Nanobody swaps against a bacterial TRCF domain-containing protein

The target was a TRCF domain-containing protein from bacteria: VQRDKSECLINLRVDAYIPETYIADGPGRIEAYKRIAAIQTPEDAADVLDELIDRYGDPPPSVSDLVNVSLARVQA

The starting nanobody, numbered sequentially along its chain, was: QVQLQESGGGLVQPGGSLRLSCAASGSDFSTIFSGWYRQVPGKERELVATIYSSGNTSFADSARGRFTISRGNAKNTVYLQMNNLKPEDTAVYYCWSIIRTRSVEVTWGQGTQVTVSS

In silico complex, binder last:
């Protein structure tokens, strides 16, 4: 299937995202998504998490799950 | 300082099963992310499986369907259940964890040998 965006919306229960309550600044959230998407190793993931905690505090589970998804994609 | 201790490796016949354990110890830490790498002689290391604190898991294609990863009740021990083992699964298996103390760091176990041979 190509671009059935309705299936993505049906799966709104995916817990891997950066909420505005964690990073309110739109450009900041975009940059964080880019940084997470660039993860290739556990060391990369640790560096990203360390930077996020330093800037924004303890991440909620949805951010942590986003990191897990990113690391999993590298190994596939 | 957090230390990881692996156990459960060994020699097994093809088609057999092994359960690897990775126990984290130390003071004032929490585990964010854990997983297993393996290194097959003559090849680059390979990420085998991951588990996050939320319980979400991922697997390499070579392990999917045969291996499972889980966390103990206290969440300081991670298990890799390996079923239907094949000679190509022979490797040193390294546990790793992303640990939060004052900062976020990766720590690695010393490795445990898994040998699948008839």
């Amino acid at each position: 299937v190509q671009r059935d965006k309705s299936e993505c919306l049906i799966n709104l229960r995916v817990d891997a995202y950066i909420p505005e309550t964690y990073i309110a600044d739109g450009p900041g959230r975009i940059e964080a998504y880019k940084r997470i998407a660039a993860i290739q190793t556990p060391e990369d993931a640790a560096d990203v998490l360390d930077e996020l905690i330093d800037r924004y505090g303890d991440p909620p589970p949805s951010v942590s799950d986003l990191v897990n998804v990113s690391l999993a994609r590298v190994q596939a | 300082q957090v230390q990881l201790q692996e156990s459960g490796g060994g020699l097994v016949q093809p088609g057999g099963s092994l359960r690897l354990s990775c126990a984290a110890s130390g003071s004032d830490f929490s585990t964010i992310f854990s997983g297993w790498y393996r290194q097959v002689p003559g090849k680059e290391r390979e990420l085998v499986a991951t588990i996050y604190s939320s319980g979400n898991t991922s697997f390499a294609d070579s392990a999917r369907g045969r291996f499972t990863i889980s966390r103990g009740n206290a969440k300081n021990t991670v298990y890799l259940q390996m079923n239907n083992l094949k000679p190509e699964d022979t490797a040193v298996y390294y546990c790793w964890s992303i640990i939060r103390t004052r900062s976020v760091e990766v720590t690695w176990g010393q490795g445990t040998q898994v040998t699948v041979s008839s």

Every structure and binding outcome here was computed, and none came from a measurement.

The first candidate was Tyr52Ser/Arg100Tyr. In the binder's CDR2, Tyr52 hydrogen-bonded to target Ser64 and lay against Asn68, while Arg100 in CDR3 touched target Ile53 and formed a salt bridge with Asp58. It seemed from the prediction that the variant bound far less strongly than the starting design, which remained the current lead. No reliable pose emerged. Losing the ring, the charge pair or both may have been responsible.

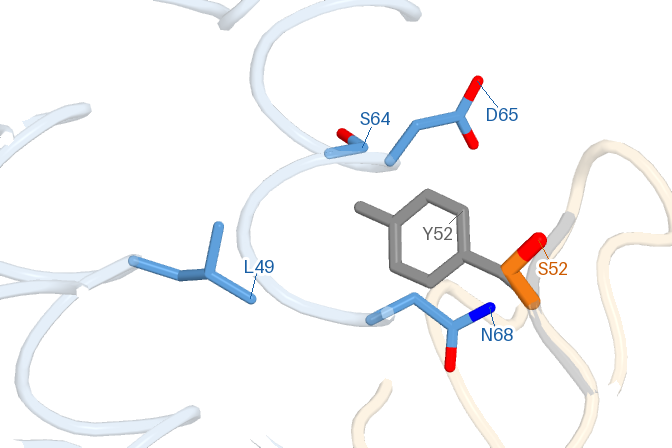
Tyr52Ser overlaid on the earlier pose, with the old side chain gray, the new one orange and target residues, including Ser64 and Asn68, blue. Throughout, dashed lines are the polar contacts of just the one model drawn; the text follows the consensus of the predictions, so the two can differ.

Ile32Leu/Phe59Asn/Val106Lys replaced Ile32, which touched target Leu49, Phe59, which had no steady contact, and Val106, which rested on target Pro42 and Glu43. Put simply, the swaps were predicted to make the binder stick far less tightly. The complex could not be modelled with confidence. Lysine may have been too long for its site despite the nearby acid, though its effect was not isolated.

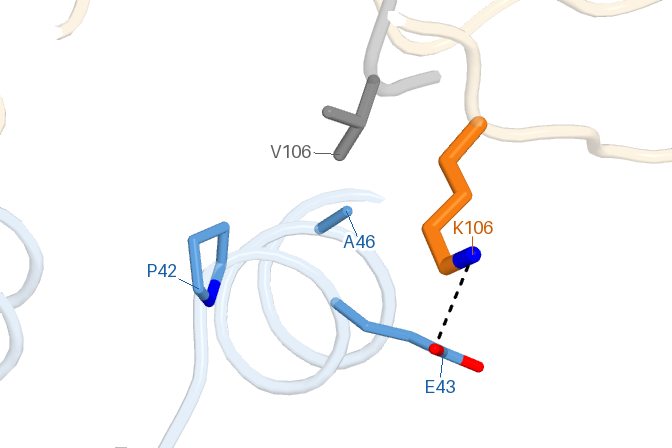
Val106Lys beside target Pro42, Glu43 and Ala46.

Trp96Ile/Ile98Met changed two CDR3 residues that shared target Pro42, with Trp96 also reaching target Leu71 and Ile98 reaching target Ala46. The variant's predicted affinity was roughly maintained, and the current lead stayed. Ile96 kept only Pro42, and Met98 lay on target Ala45 and Ala46. The pose shifted, giving binder Tyr52 a hydrogen bond to the backbone of target Asn68 but lifting binder Phe33 off Val67 and Asn68. This nonpolar patch apparently accepted other hydrophobic shapes.

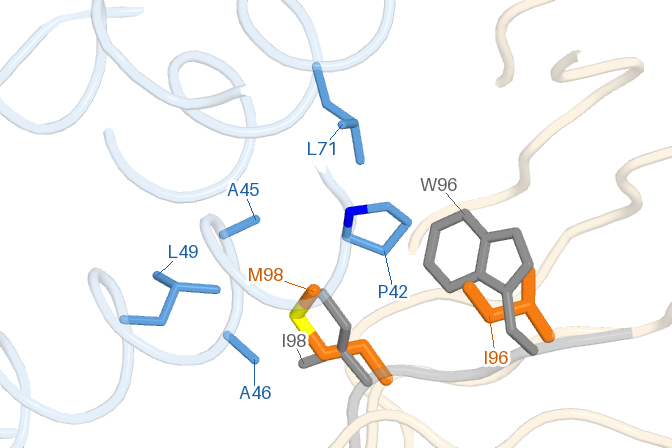
Trp96Ile/Ile98Met with target Pro42, Ala45, Ala46 and Leu71.

Ile98Pro/Arg100Phe altered the isoleucine on target Pro42 and Ala46 and the arginine paired with target Asp58. With these swaps on the binder, computed affinity decreased relative to the current lead. The binding pose was uncertain. Phenylalanine cannot form a salt bridge, and proline may have distorted the CDR3 backbone.

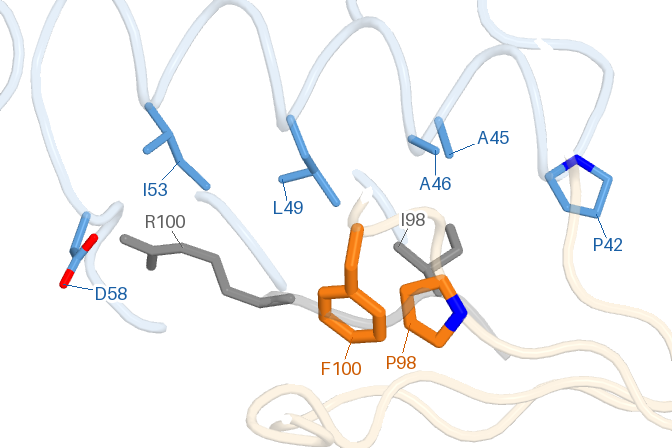
Ile98Pro/Arg100Phe overlaid on the earlier pose, with target Pro42, Ala46, Ile53 and Asp58.

Phe59Leu/Ile98Arg combined a swap at a position lacking steady contact with another facing target Pro42 and Ala46. Introducing the pair brought a large decline in predicted binding. No dependable pose was found, plausibly because a long, charged arginine suited that nonpolar surface poorly.

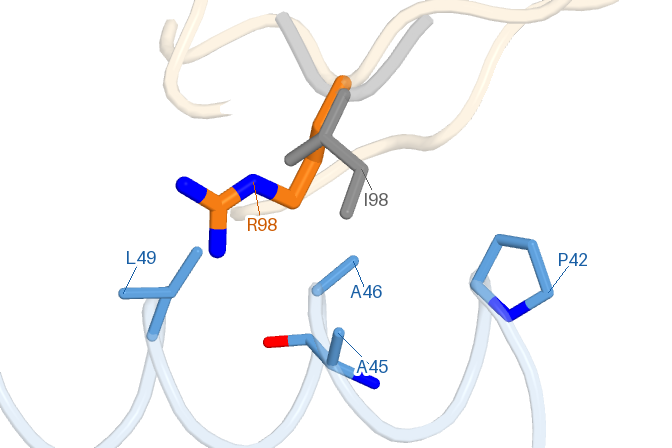
Ile98Arg overlaid on the earlier pose, with target Pro42, Ala45, Ala46 and Leu49.

In Phe33Tyr/Ile98Ser, the old CDR1 phenylalanine sat against target Val67 and Asn68, and the isoleucine against target Pro42 and Ala46. When these swaps went in, what we saw in the prediction was much looser binding. The binder had no clear placement. A small, polar serine may have left the nonpolar patch uncovered, but this candidate alone could not separate the two swaps.

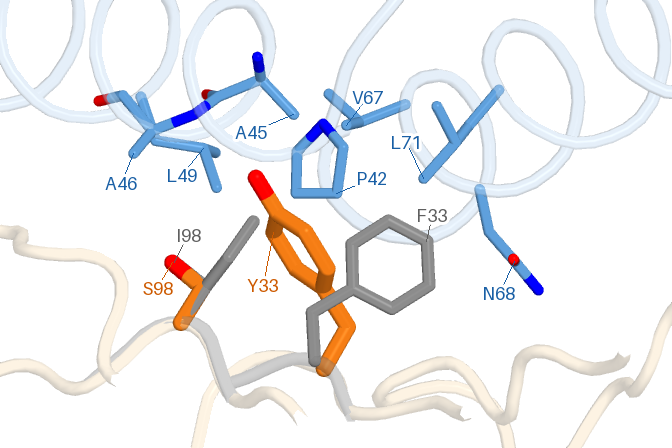
Phe33Tyr/Ile98Ser overlaid on the earlier pose, with target Pro42, Ala46, Val67 and Asn68.

Thr50Ser/Ser103Tyr/Val104Lys came next. Binder Thr50 hydrogen-bonded to target Asn68, Ser103 grazed target Asp50, and Val104 nestled among target Ala46, Leu49 and Asp50. The modelled variant seemed to bind far less strongly than the current lead. Its contacts could not be established. One possibility was that lysine cost more in compact hydrophobic packing than it could recover from the nearby aspartate.

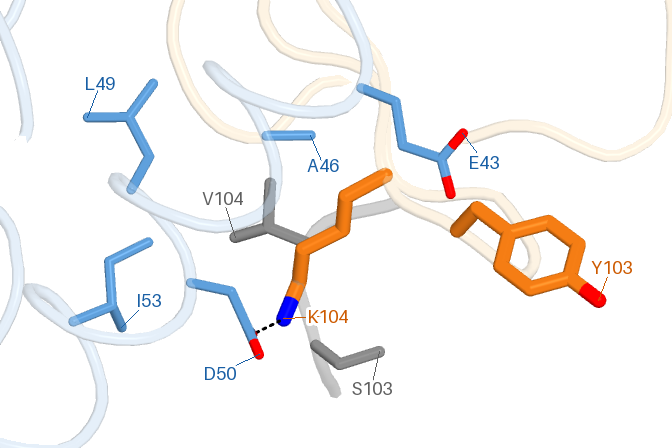
Ser103Tyr/Val104Lys near target Ala46, Leu49, Asp50 and Ile53.

Tyr52Phe/Ser58Tyr removed the hydroxyl from the CDR2 residue bonded to target Ser64 and enlarged a serine that only brushed target Asn68 and Ala72. In short, the binder was predicted to stick more tightly, and this became the current lead. Phe52 contacted target Leu12, Asp65, Asn68 and Val69, and Tyr58 settled on target Ala72. Binder Ser53 gained two hydrogen bonds to Asp65, while Ile98 left target Ala46. Broader aromatic coverage of the helix probably helped, though neither swap could be credited alone.

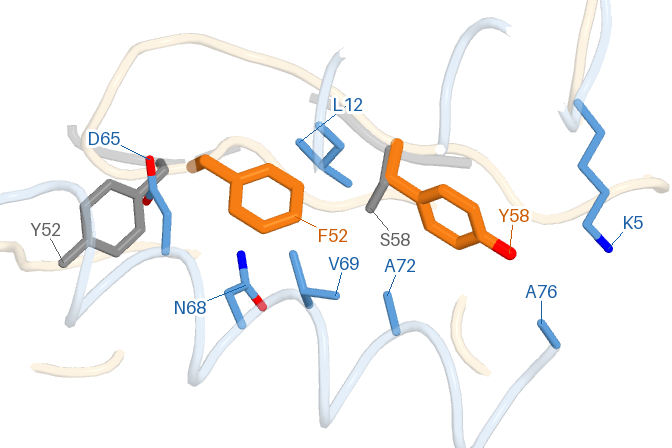
Tyr52Phe/Ser58Tyr, with the old binder overlaid on the new pose, beside target Leu12, Asp65, Asn68, Val69 and Ala72.

Asn56Ile changed a CDR2 residue that now touched target Leu12. The variant's computed affinity was about the same, and the swap was not kept. Ile56 met target Val14 instead, and binder Ser53 lost one bond to target Asp65, so a hydrophobic gain may have offset a polar loss.

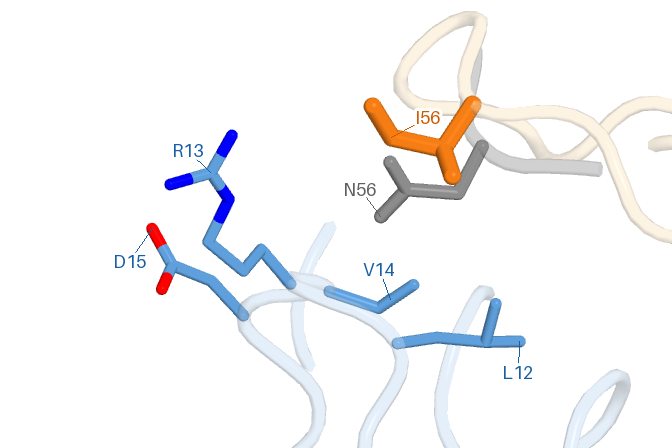
Asn56Ile beside target Leu12, Arg13, Val14 and Asp15.

Phe33Arg/Ser53Ala replaced a ring surrounded by target Leu49, Ser64, Val67, Asn68 and Leu71, along with the serine bonded to target Asp65. With this pair on the binder, predicted affinity fell far below that of the current lead. There was no trustworthy pose. Burying a charge in a largely hydrophobic site was a likely cause, and losing the serine hydroxyl may have added to it.

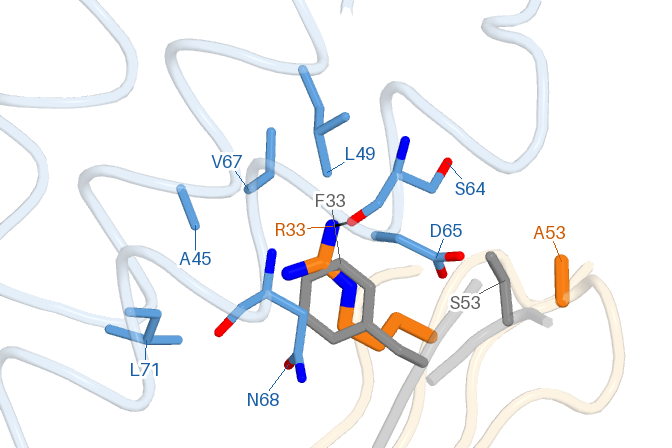
Phe33Arg/Ser53Ala with target Leu49, Asp65, Val67 and Leu71.

Val106Ala trimmed the CDR3 side chain resting on target Pro42 and Glu43. Introducing it gave an improvement in predicted binding, and it joined the current lead. Alanine touched the same two residues, so the contacts did not explain the gain. A smaller group may simply have fitted more comfortably.

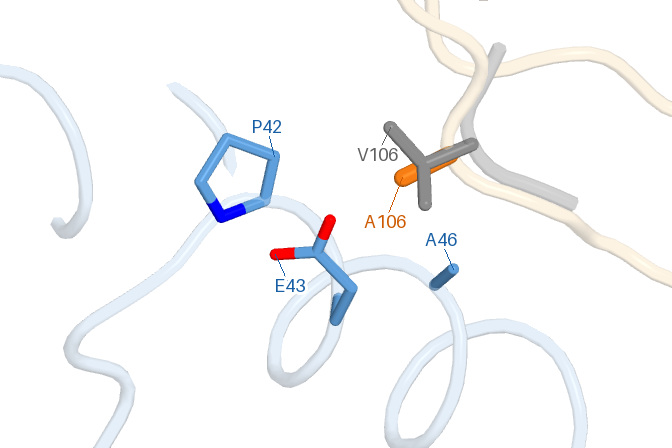
Val106Ala beside target Pro42, Glu43 and Ala46.

Val104Gly/Ala106Ile removed the side chain lying on target Ala46, Leu49 and Asp50 and enlarged the one on target Pro42 and Glu43. Once both were introduced, we saw much looser modelled binding. Gly104 retained only a backbone hydrogen bond to Asp50, while Ile106 kept both partners. The pose moved, drawing binder Phe52 from target Asp65 and Val69 toward Leu49 and Ser64. A gap at 104 and crowding at 106 could each have contributed.

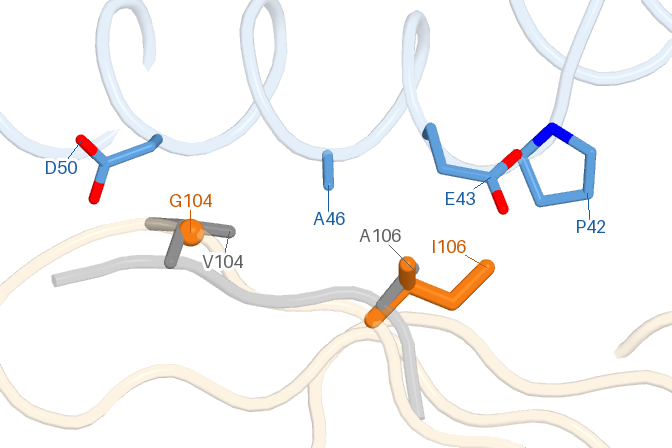
Val104Gly/Ala106Ile, with the old binder overlaid on the new pose, near target Pro42, Glu43, Ala46 and Asp50.

Phe33Tyr/Phe52His made two rings more polar. Phe33 touched target Leu49, Ser64, Val67 and Asn68, and Phe52 touched target Leu12, Asp65, Asn68 and Val69. It appeared from the prediction that the variant bound more strongly, making it the current lead. Tyr33 hydrogen-bonded to the backbone of target Ser64 and reached Leu71, while His52 lay on Ser64. In the shifted pose, binder Tyr58 replaced Ser53 in bonding to target Asp65, and the backbone of binder Asn56 bonded to target Asn68. Tyr33 may have helped by adding a polar anchor while preserving its packing. Its acceptance here also pointed toward serine as the problem in Phe33Tyr/Ile98Ser, although the backgrounds differed.

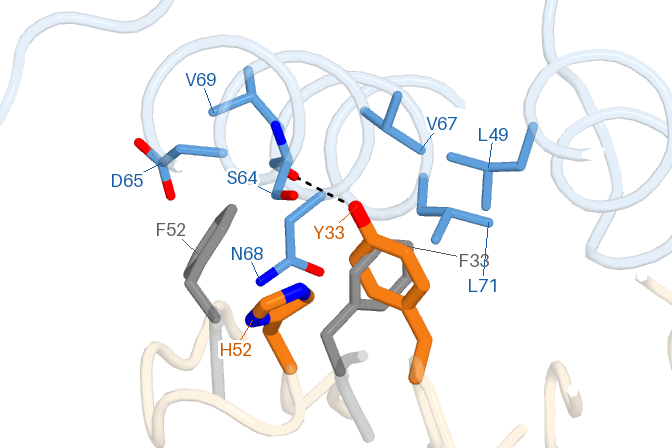
Phe33Tyr/Phe52His with target Leu49, Ser64, Val67, Asn68 and Leu71.

Tyr58Phe/Ile98Pro changed the tyrosine that bonded to target Asp65 and covered Asn68, Val69 and Ala72, plus the isoleucine now on target Pro42, Ala45 and Ala46. The variant's predicted affinity decreased sharply. Phe58 kept only Asn68 and Ala72, and Pro98 touched target Ala46 and Leu49. As the binder shifted, Tyr33 lost its bond to target Ser64 and its packing against Val67 and Leu71. Both the missing hydroxyl and proline's backbone constraint were plausible causes.

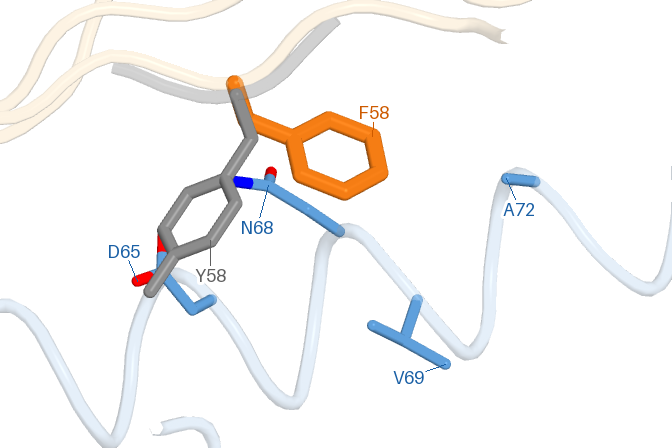
Tyr58Phe, with the old binder overlaid on the new pose, beside target Asp65, Asn68, Val69 and Ala72.

Asn56Thr/Val104Trp altered the residue whose backbone bonded to target Asn68 and the valine on target Ala46, Leu49 and Asp50. With these on the binder, computed affinity dropped steeply relative to the current lead. No convincing complex was predicted. Tryptophan was probably too bulky, which, alongside the lysine and glycine candidates, suggested a site sized for valine, though position 104 was never changed alone.

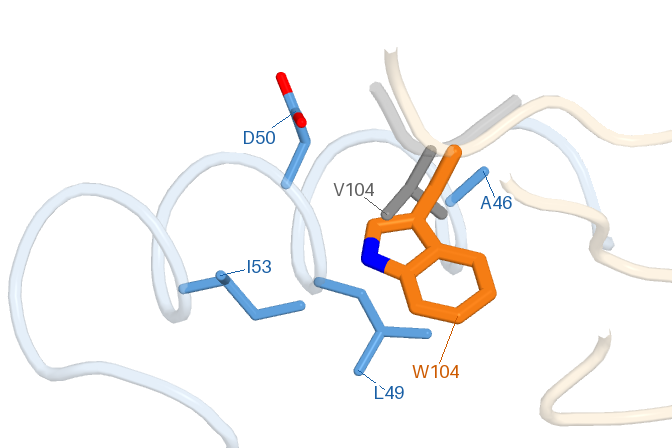
Val104Trp near target Ala46, Leu49, Asp50 and Ile53.

Ile32Leu/Thr57Ser/Ser103Arg involved the edge of the interface. Ile32 by then had no steady contact, Thr57 skimmed target Asn68, and Ser103 just reached target Asp50. Introducing the three improved predicted binding, and the variant became the current lead. All three positions stayed peripheral and binder Trp108 lost its packing against target Glu43, so the contacts left the gain unexplained. Attraction between Arg103 and target Asp50 was possible, but no salt bridge appeared.

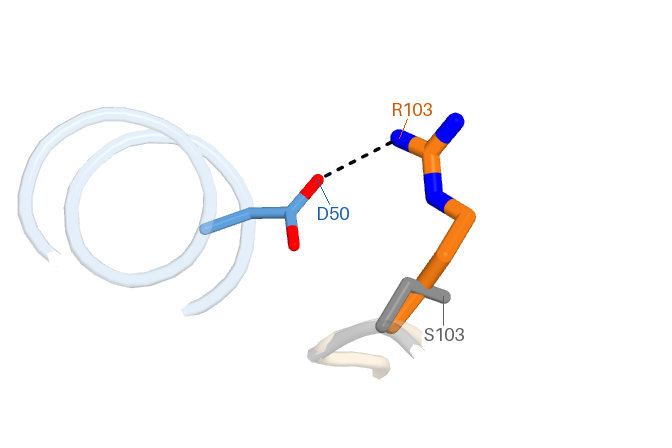
Ser103Arg beside target Asp50.

That candidate was the best overall and was predicted to bind far better than the start. It carried Ile32Leu/Phe33Tyr/Tyr52His/Thr57Ser/Ser58Tyr/Ser103Arg/Val106Ala: QVQLQESGGGLVQPGGSLRLSCAASGSDFSTLYSGWYRQVPGKERELVATIHSSGNSYFADSARGRFTISRGNAKNTVYLQMNNLKPEDTAVYYCWSIIRTRRVEATWGQGTQVTVSS

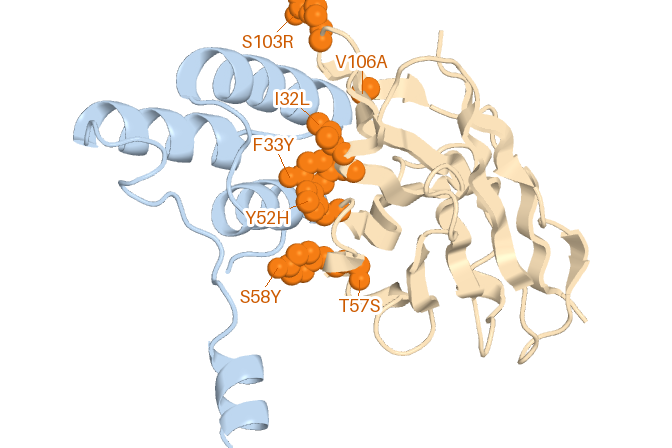
The final complex, with the target pale blue, the binder pale orange and side chains that differ from the start as orange spheres.

Along the target helix from Ser64 to Ala72, the predictions favored binder rings that could both pack and hydrogen-bond. Tyr33 reached the backbone of target Ser64 and Tyr58 reached target Asp65, supported by a ring at binder position 52 and by bonds from Thr50 and the Asn56 backbone to target Asn68. Along the target helix from Pro42 to Ile53, they favored hydrophobic binder side chains of suitable size: Trp96 with Ile98 (or Ile96 with Met98), a compact Val104 and a small Ala106. Binder Arg100 and Trp108 flanked that patch with polar links to target Asp58 and Glu43, respectively.

The predictions disfavored candidates with positive charges at binder positions 33, 98, 104 or 106, although arginine was accepted on the rim at 103. They also went against proline or serine at 98, glycine or tryptophan at 104, isoleucine at 106, and the loss of Arg100, the ring at 52 or the Tyr58 hydroxyl. All of these cautions came from combined swaps, so each remained an inference about the individual position.